Interviewer: The target is a secreted protein from Colletotrichum: MRASFVHLVLAMALTTQACATYKNCACTDENGNTDDLTTEAVCYGDEKDGWHLIHDQDFKECRYFKKRTWTKGARGIDNCDFREWCHKKGAKGDSRCRSKIRV

The starting nanobody is: QVQLVESGGGLVQAGGSLRLSCAASGATSGISLYTWFRQAPGKEREFVAAVYADGSSSTYLPSVKGRFTISRDNAKNTVYLQMSSLKPEDTAVYYCGGVEYGPSGIGPGRVYWGQGTQVTVSS

Here is the predicted structure of the unmutated complex.
Amino acid sequence: MRASFVHLVLAMALTTQACATYKNCACTDENGNTDDLTTEAVCYGDEKDGWHLIHDQDFKECRYFKKRTWTKGARGIDNCDFREWCHKKGAKGDSRCRSKIRV
Amino acid sequence: QVQLVESGGGLVQAGGSLRLSCAASGATSGISLYTWFRQAPGKEREFVAAVYADGSSSTYLPSVKGRFTISRDNAKNTVYLQMSSLKPEDTAVYYCGGVEYGPSGIGPGRVYWGQGTQVTVSS
């Protein structure tokens, strides 16, 4: 009985998120812990005009949200693209995103 | 303003080592993050490594992890990239970067770049 709880904790199954658009994302490591340095490095990449760092939680996040004119909808961060950028900078976990944009 | 000047590039044979330096000057107290990027001819600029200005943490492009080490000497206000086990694929212009946050410590920040130093790895 007690050994089963230890094995369940050690045998974590990580599920990948379906791709969607969010206002806030952070990088995580292979253990699912947030990685502030890598999040900052992704956030200040050359091709991310208008993205900026926030610290509203106990970890850092990259924020992008741009409300377009009436007919264009809104822009944000694709969690799958963010995950790939995190991986290229050494954070191996899934992206942790919140504030989903329903377009 | 912040000025970043790279040095230490050159020609080296495959398997060799180089240490790049990035001397930072000016109003550097606002820089929170130092980076190295590289760009080979005809390719997009590629992240190589980053380190917090206080030296507390670093991260690397996976293909260079274990071969390259980023570090900072606070007393000299200098960031280093120690490169070893160099491969022809590492041939590029290497750029030092510095990220300064806005007045509130959040927001888009300002990114400073050096002019680059050439690294050429011959086969």

Designer: All structures and binding effects here are model predictions, and experiments might show something different.

Interviewer: Numbering each chain sequentially, the first design changes the nanobody's L to F at position 33 in CDR1, with V to L at position 99 and G to P at position 109 in CDR3. What happens?

Designer: It is a predicted gain and becomes the current lead. F33 keeps leucine's packing against the target's helical L37 and E40, and also reaches A41. L99 meets the target's Y44 as valine did, while P109 rests against that ring, which glycine only grazed. Elsewhere, binder S32 gains a hydrogen bond to E40 and binder A50 settles against L37, though binder G107 and P108 lose contacts with the target's Y44, L53 and H52. Fuller nonpolar coverage of the helix may help, but no single replacement can take the credit.

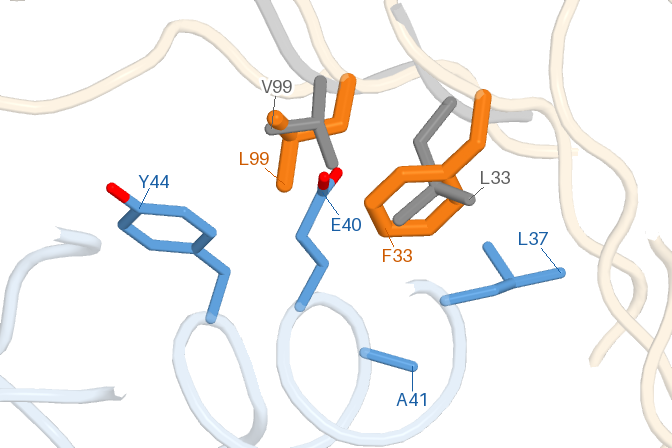
Binder L33F and V99L near target L37, E40, A41 and Y44, with old side chains gray, new ones orange and target residues blue. In every panel, a dashed line is a polar contact in that particular model; the text counts only contacts that most of the models share.

Interviewer: With those kept, what about S to T at position 58 in CDR2?

Designer: Predicted binding is essentially unchanged, so S58 stays. Either residue only brushes the target's L37, apparently leaving the extra methyl little to do.

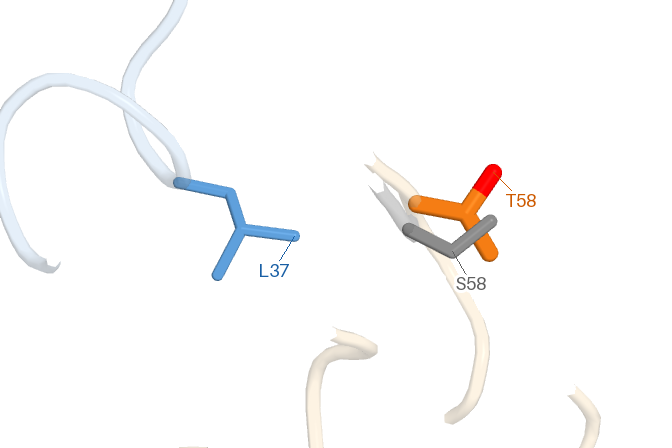
Binder S58T beside target L37.

Interviewer: And G to S at position 30, S to T at position 32 and P to T at position 109?

Designer: That brings a large predicted loss, with no reliable pose. In the current lead, CDR1's G30 has no lasting contact, S32 bonds to the target's E40 and P109 lies against its Y44. Threonine might crowd the first contact or loosen the second, but the effects cannot be separated.

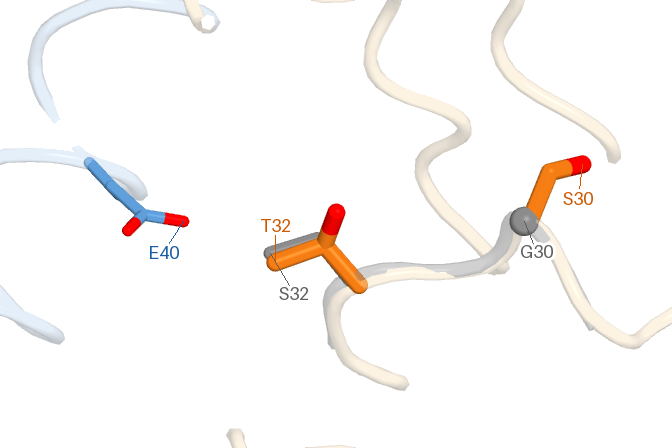
Binder S32T and G30S laid onto the earlier pose, with target E40.

Interviewer: Suppose S to T at position 32 comes with Y to I at position 101 and P to I at position 109.

Designer: The design falls far behind in the prediction, and its placement is uncertain. CDR3's Y101 hydrogen-bonds to the target's E40 and packs against its Y44 and L53. Isoleucine has neither the hydroxyl nor the ring, though disturbing S32 or P109 could matter as much.

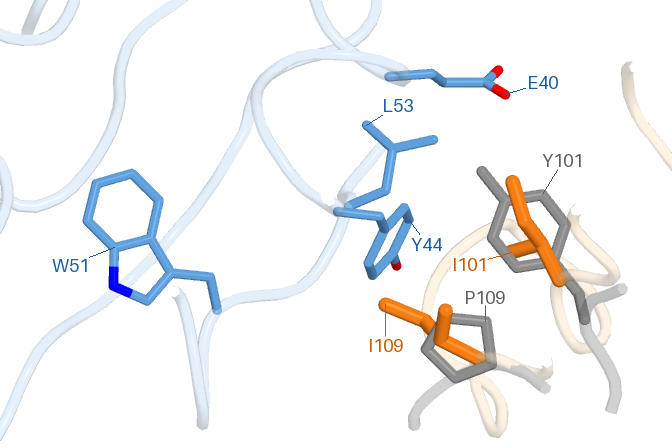
Binder Y101I and P109I laid onto the earlier pose, with target E40, Y44, W51 and L53.

Interviewer: How does S to D at position 32 fare alone?

Designer: It is much less likely to bind, by the model, which finds no convincing pose. Serine can donate a hydrogen bond to the target's E40. Aspartate ordinarily cannot, and the like charges probably repel.

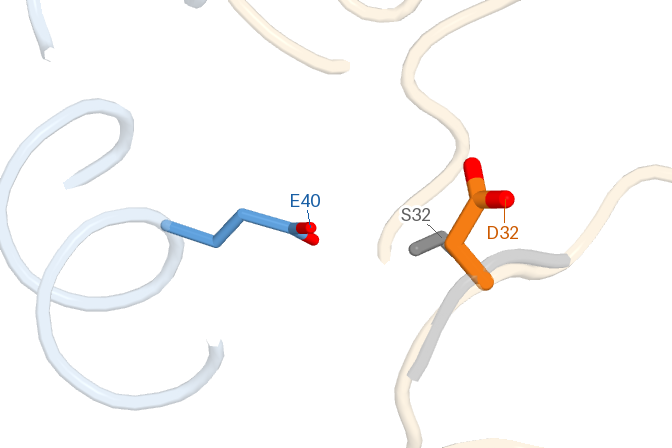
Binder S32D laid onto the earlier pose, with target E40.

Interviewer: What about F to K at position 33, Y to F at position 52 and Y to F at position 101?

Designer: Together they badly underperform in silico, leaving the pose unresolved. CDR2's Y52 packs against the target's D36, L37 and E40, and hydrogen-bonds to E40 and the L37 backbone. Phenylalanine removes the hydroxyl both there and at binder position 101, while K33 puts a charge where a ring covered L37 and A41. Any of these could be responsible.

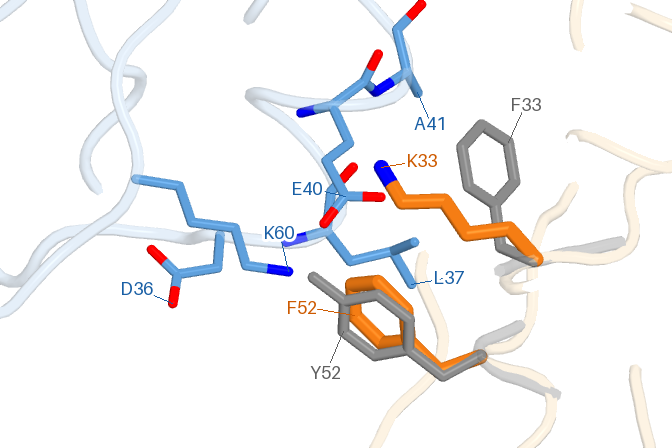
Binder F33K and Y52F laid onto the earlier pose, with target D36, L37, E40, A41 and K60.

Interviewer: Take F to Y at position 33, S to G at position 57 and Y to R at position 101.

Designer: These are predicted to impair binding severely, and no dependable pose emerges. CDR2's S57 only skims the target's L37, so I suspect the others. Y33 adds a hydroxyl by a largely nonpolar patch, and R101, although it could pair with the target's E40, gives up the ring against Y44.

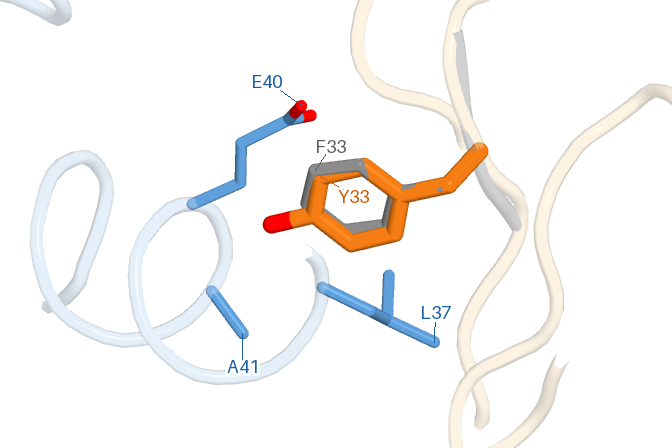
Binder F33Y laid onto the earlier pose, with target L37, E40 and A41.

Interviewer: And S to N at position 32, Y to L at position 52 and T to W at position 59?

Designer: The predicted loss is large, with no trustworthy pose. CDR2's T59 touches the target's L37 and hydrogen-bonds to its T38 and K89 backbone. Tryptophan may be too bulky there, while leucine cannot make Y52's side-chain hydrogen bonds and asparagine alters the contact with E40.

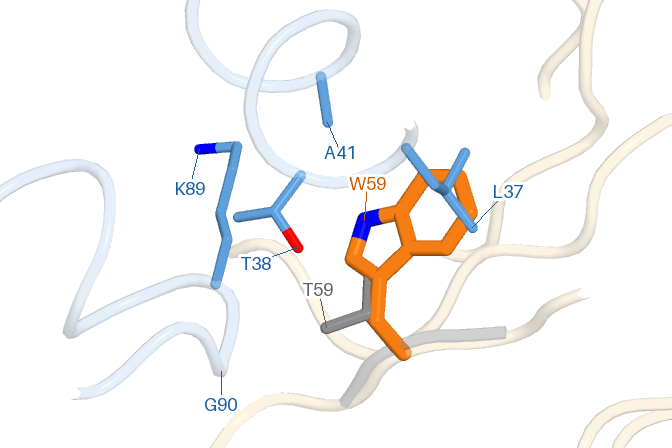
Binder T59W laid onto the earlier pose, with target L37, T38, A41, K89 and G90.

Interviewer: What does S to F at position 32 do by itself?

Designer: It comes out far behind in the prediction, without a settled pose. The ring cannot hydrogen-bond to the target's E40 and probably needs more room than serine's spot offers.

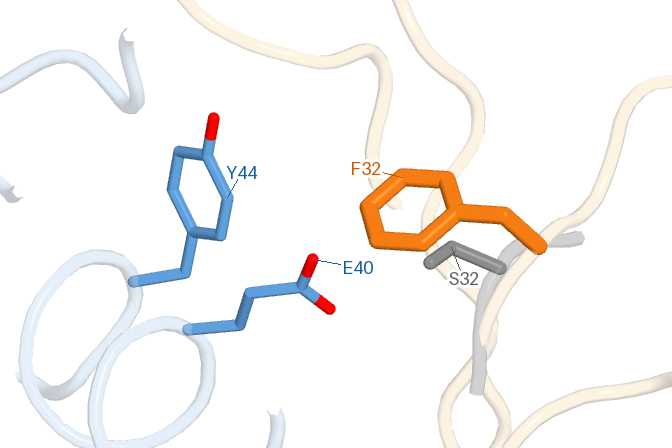
Binder S32F with target E40 and Y44.

Interviewer: How about G to R at position 102 in CDR3?

Designer: This design outperforms in silico and becomes the current lead. Neither residue holds a steady contact with the target, although the binder's framework P62 now meets target G90. Arginine might restrain the loop or favor the nearby acidic surface, but the contacts do not establish why it helps.

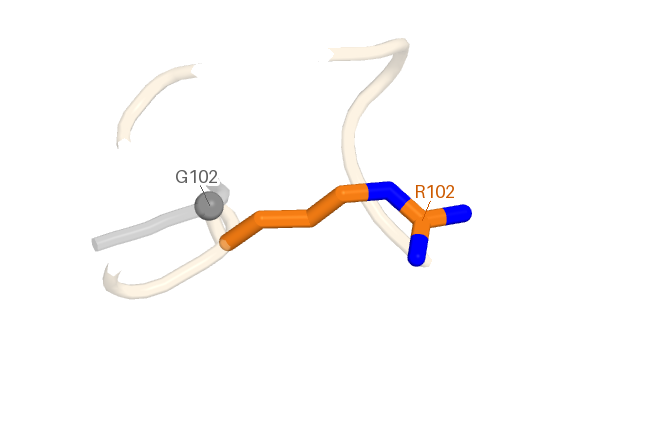
Binder G102R, with no target residue close enough to draw.

Interviewer: Keeping R102, what follows from S to N at position 32, A to D at position 50 and Y to K at position 101?

Designer: Binding is much less likely, by the model, and the pose is uncertain. Aspartate puts a charge where CDR2's A50 met the target's hydrophobic L37, which is plausibly costly. The binder's S32 and Y101, both bonded to E40, are replaced too, so the blame may be shared.

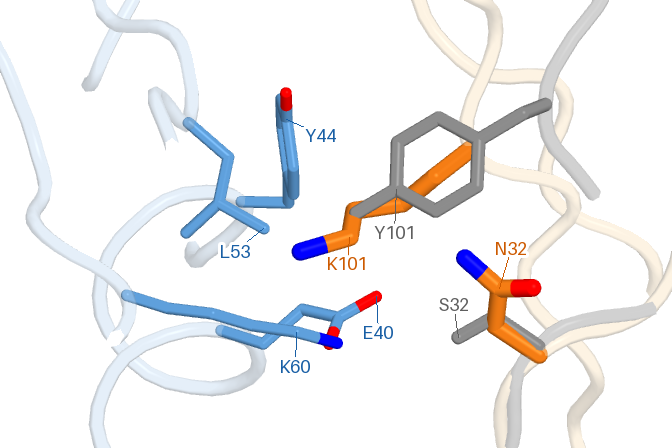
Binder Y101K and S32N laid onto the earlier pose, with target E40, Y44, L53 and K60.

Interviewer: And V to F at position 111 in CDR3?

Designer: The prediction stays about level, and V111 remains. Neither side chain engages the target consistently, so the added bulk seems to matter little.

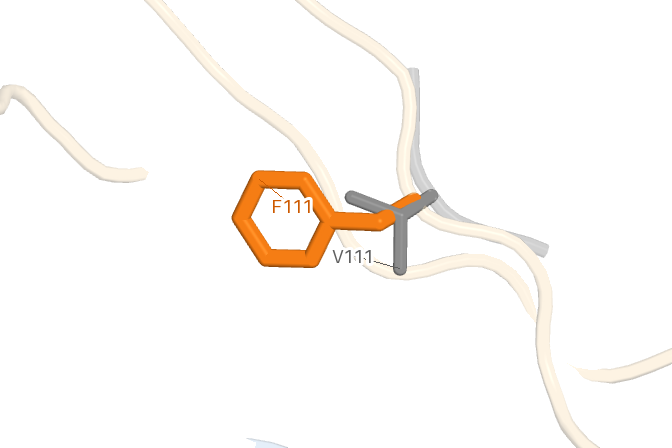
Binder V111F, with no target residue close enough to draw.

Interviewer: What about S to N at position 32 on its own?

Designer: It is a large predicted loss. Asparagine still hydrogen-bonds to the target's E40, so the contacts do not explain the drop. Every substitute tried here is bigger than serine, which suggests that size or geometry matters.

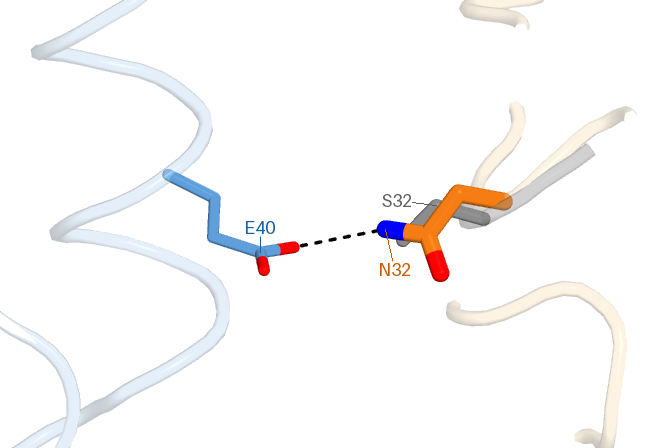
Binder S32N beside target E40.

Interviewer: Consider S to Y at position 32, V to M at position 51 and P to W at position 109.

Designer: The design underperforms heavily in silico, with no credible pose. CDR2's V51 hardly reaches the target's L37. Crowding seems a likelier cause, since large rings replace the compact S32 and P109 beside the target's E40 and Y44.

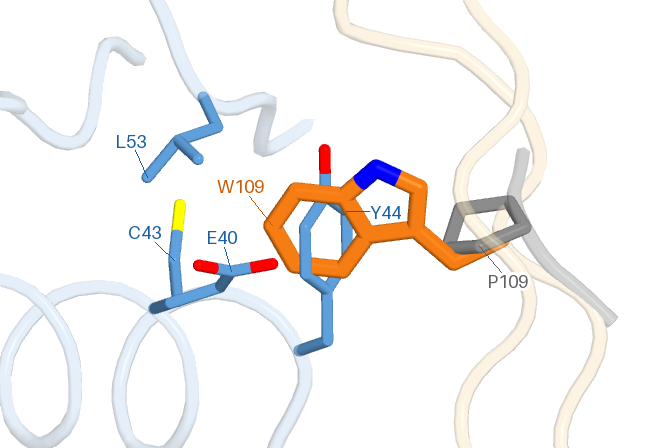
Binder P109W laid onto the earlier pose, with target E40, C43, Y44 and L53.

Interviewer: And S to Y at position 32 with Y to R at position 52 and P to S at position 109?

Designer: They are predicted to impair binding greatly, and the placement is unreliable. In the current lead, Y52 bonds to the target's K60 as well as E40 and the L37 backbone. Arginine might suit E40 but repel K60. Meanwhile, Y32 adds bulk and S109 offers less surface to the target's Y44.

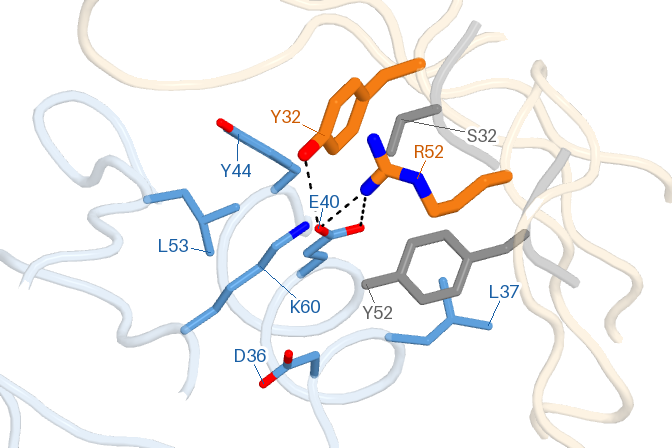
Binder Y52R and S32Y with target D36, L37, E40, Y44, L53 and K60.

Interviewer: Within CDR3, what about S to G at position 104, R to Y at position 110 and V to L at position 111?

Designer: They roughly tie with the current lead in the prediction and are not kept. None has a lasting target contact before or after. Binder Y52 and Y101 gain packing against target E40 and L53, respectively, while the S32 bond to E40, the Y52 bond to K60 and the P62 contact with G90 disappear. So serine's value may lie more in its fit than its hydrogen bond.

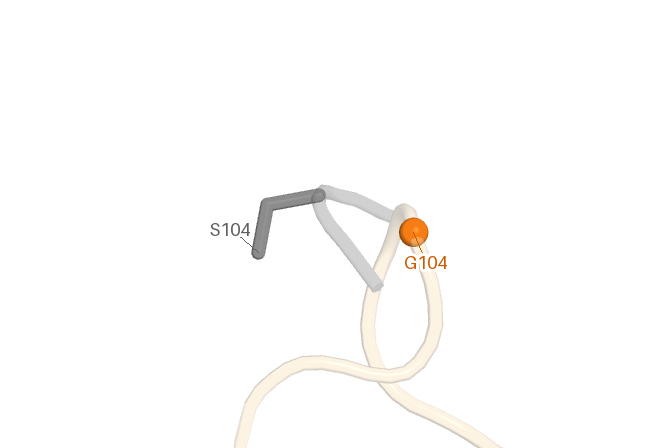
Binder S104G, with the old binder laid onto the new pose and no target residue close enough to draw.

Interviewer: And F to H at position 33, Y to R at position 52 and Y to H at position 101?

Designer: That design lands far behind in the prediction and lacks a clear pose. H33 is more polar than the ring covering the target's L37 and A41, R52 brings a positive charge near its K60, and H101 may be too short to span its E40 and Y44. Their separate effects are unknown.

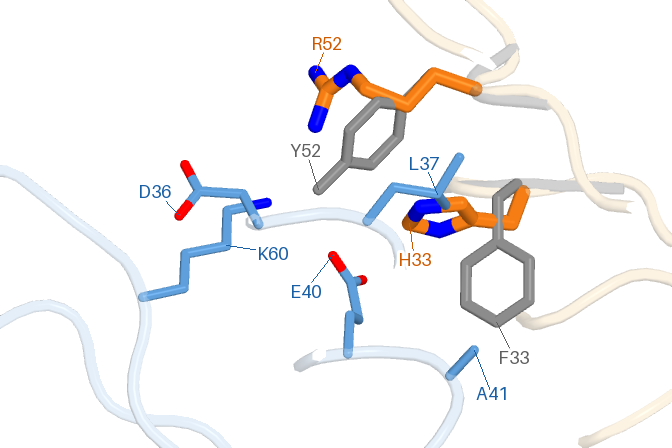
Binder Y52R and F33H laid onto the earlier pose, with target D36, L37, E40, A41 and K60.

Interviewer: Which design is best overall?

Designer: The one carrying F33, L99, R102 and P109, with a large predicted gain over the start and a confidently modelled interface: QVQLVESGGGLVQAGGSLRLSCAASGATSGISFYTWFRQAPGKEREFVAAVYADGSSSTYLPSVKGRFTISRDNAKNTVYLQMSSLKPEDTAVYYCGGLEYRPSGIGPPRVYWGQGTQVTVSS

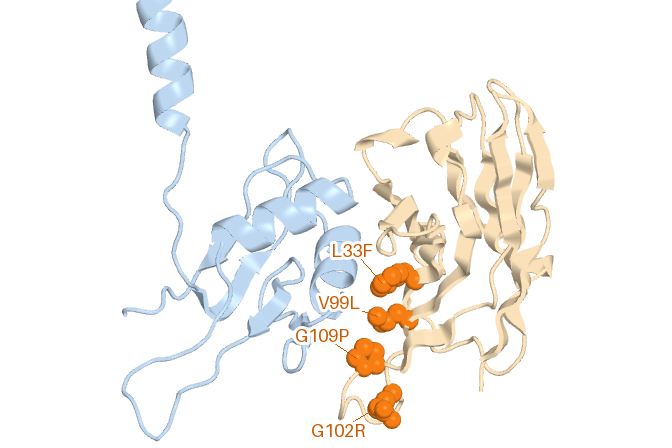
The final complex, with the target pale blue, the binder pale orange and side chains that differ from the start as orange spheres.

Interviewer: What does this target want from a binder?

Designer: The predictions favor nonpolar cover for its helix, with binder F33 over L37 and A41, A50 against L37, and L99 and P109 against Y44. Around the target's E40, they favor a small serine at binder position 32 and tyrosines at 52 and 101, which combine packing with hydrogen bonding. Binder T59 bonds to the target's T38 and K89 backbone, while framework F47 and P62 cover K88 through G90. R102 is favored for unclear reasons.

The clearest thing to avoid is a larger or acidic residue at binder position 32. The predictions also discourage charges against the target's L37, bulk at binder positions 59 and 109, and replacing either tyrosine, though that evidence comes only from combined replacements.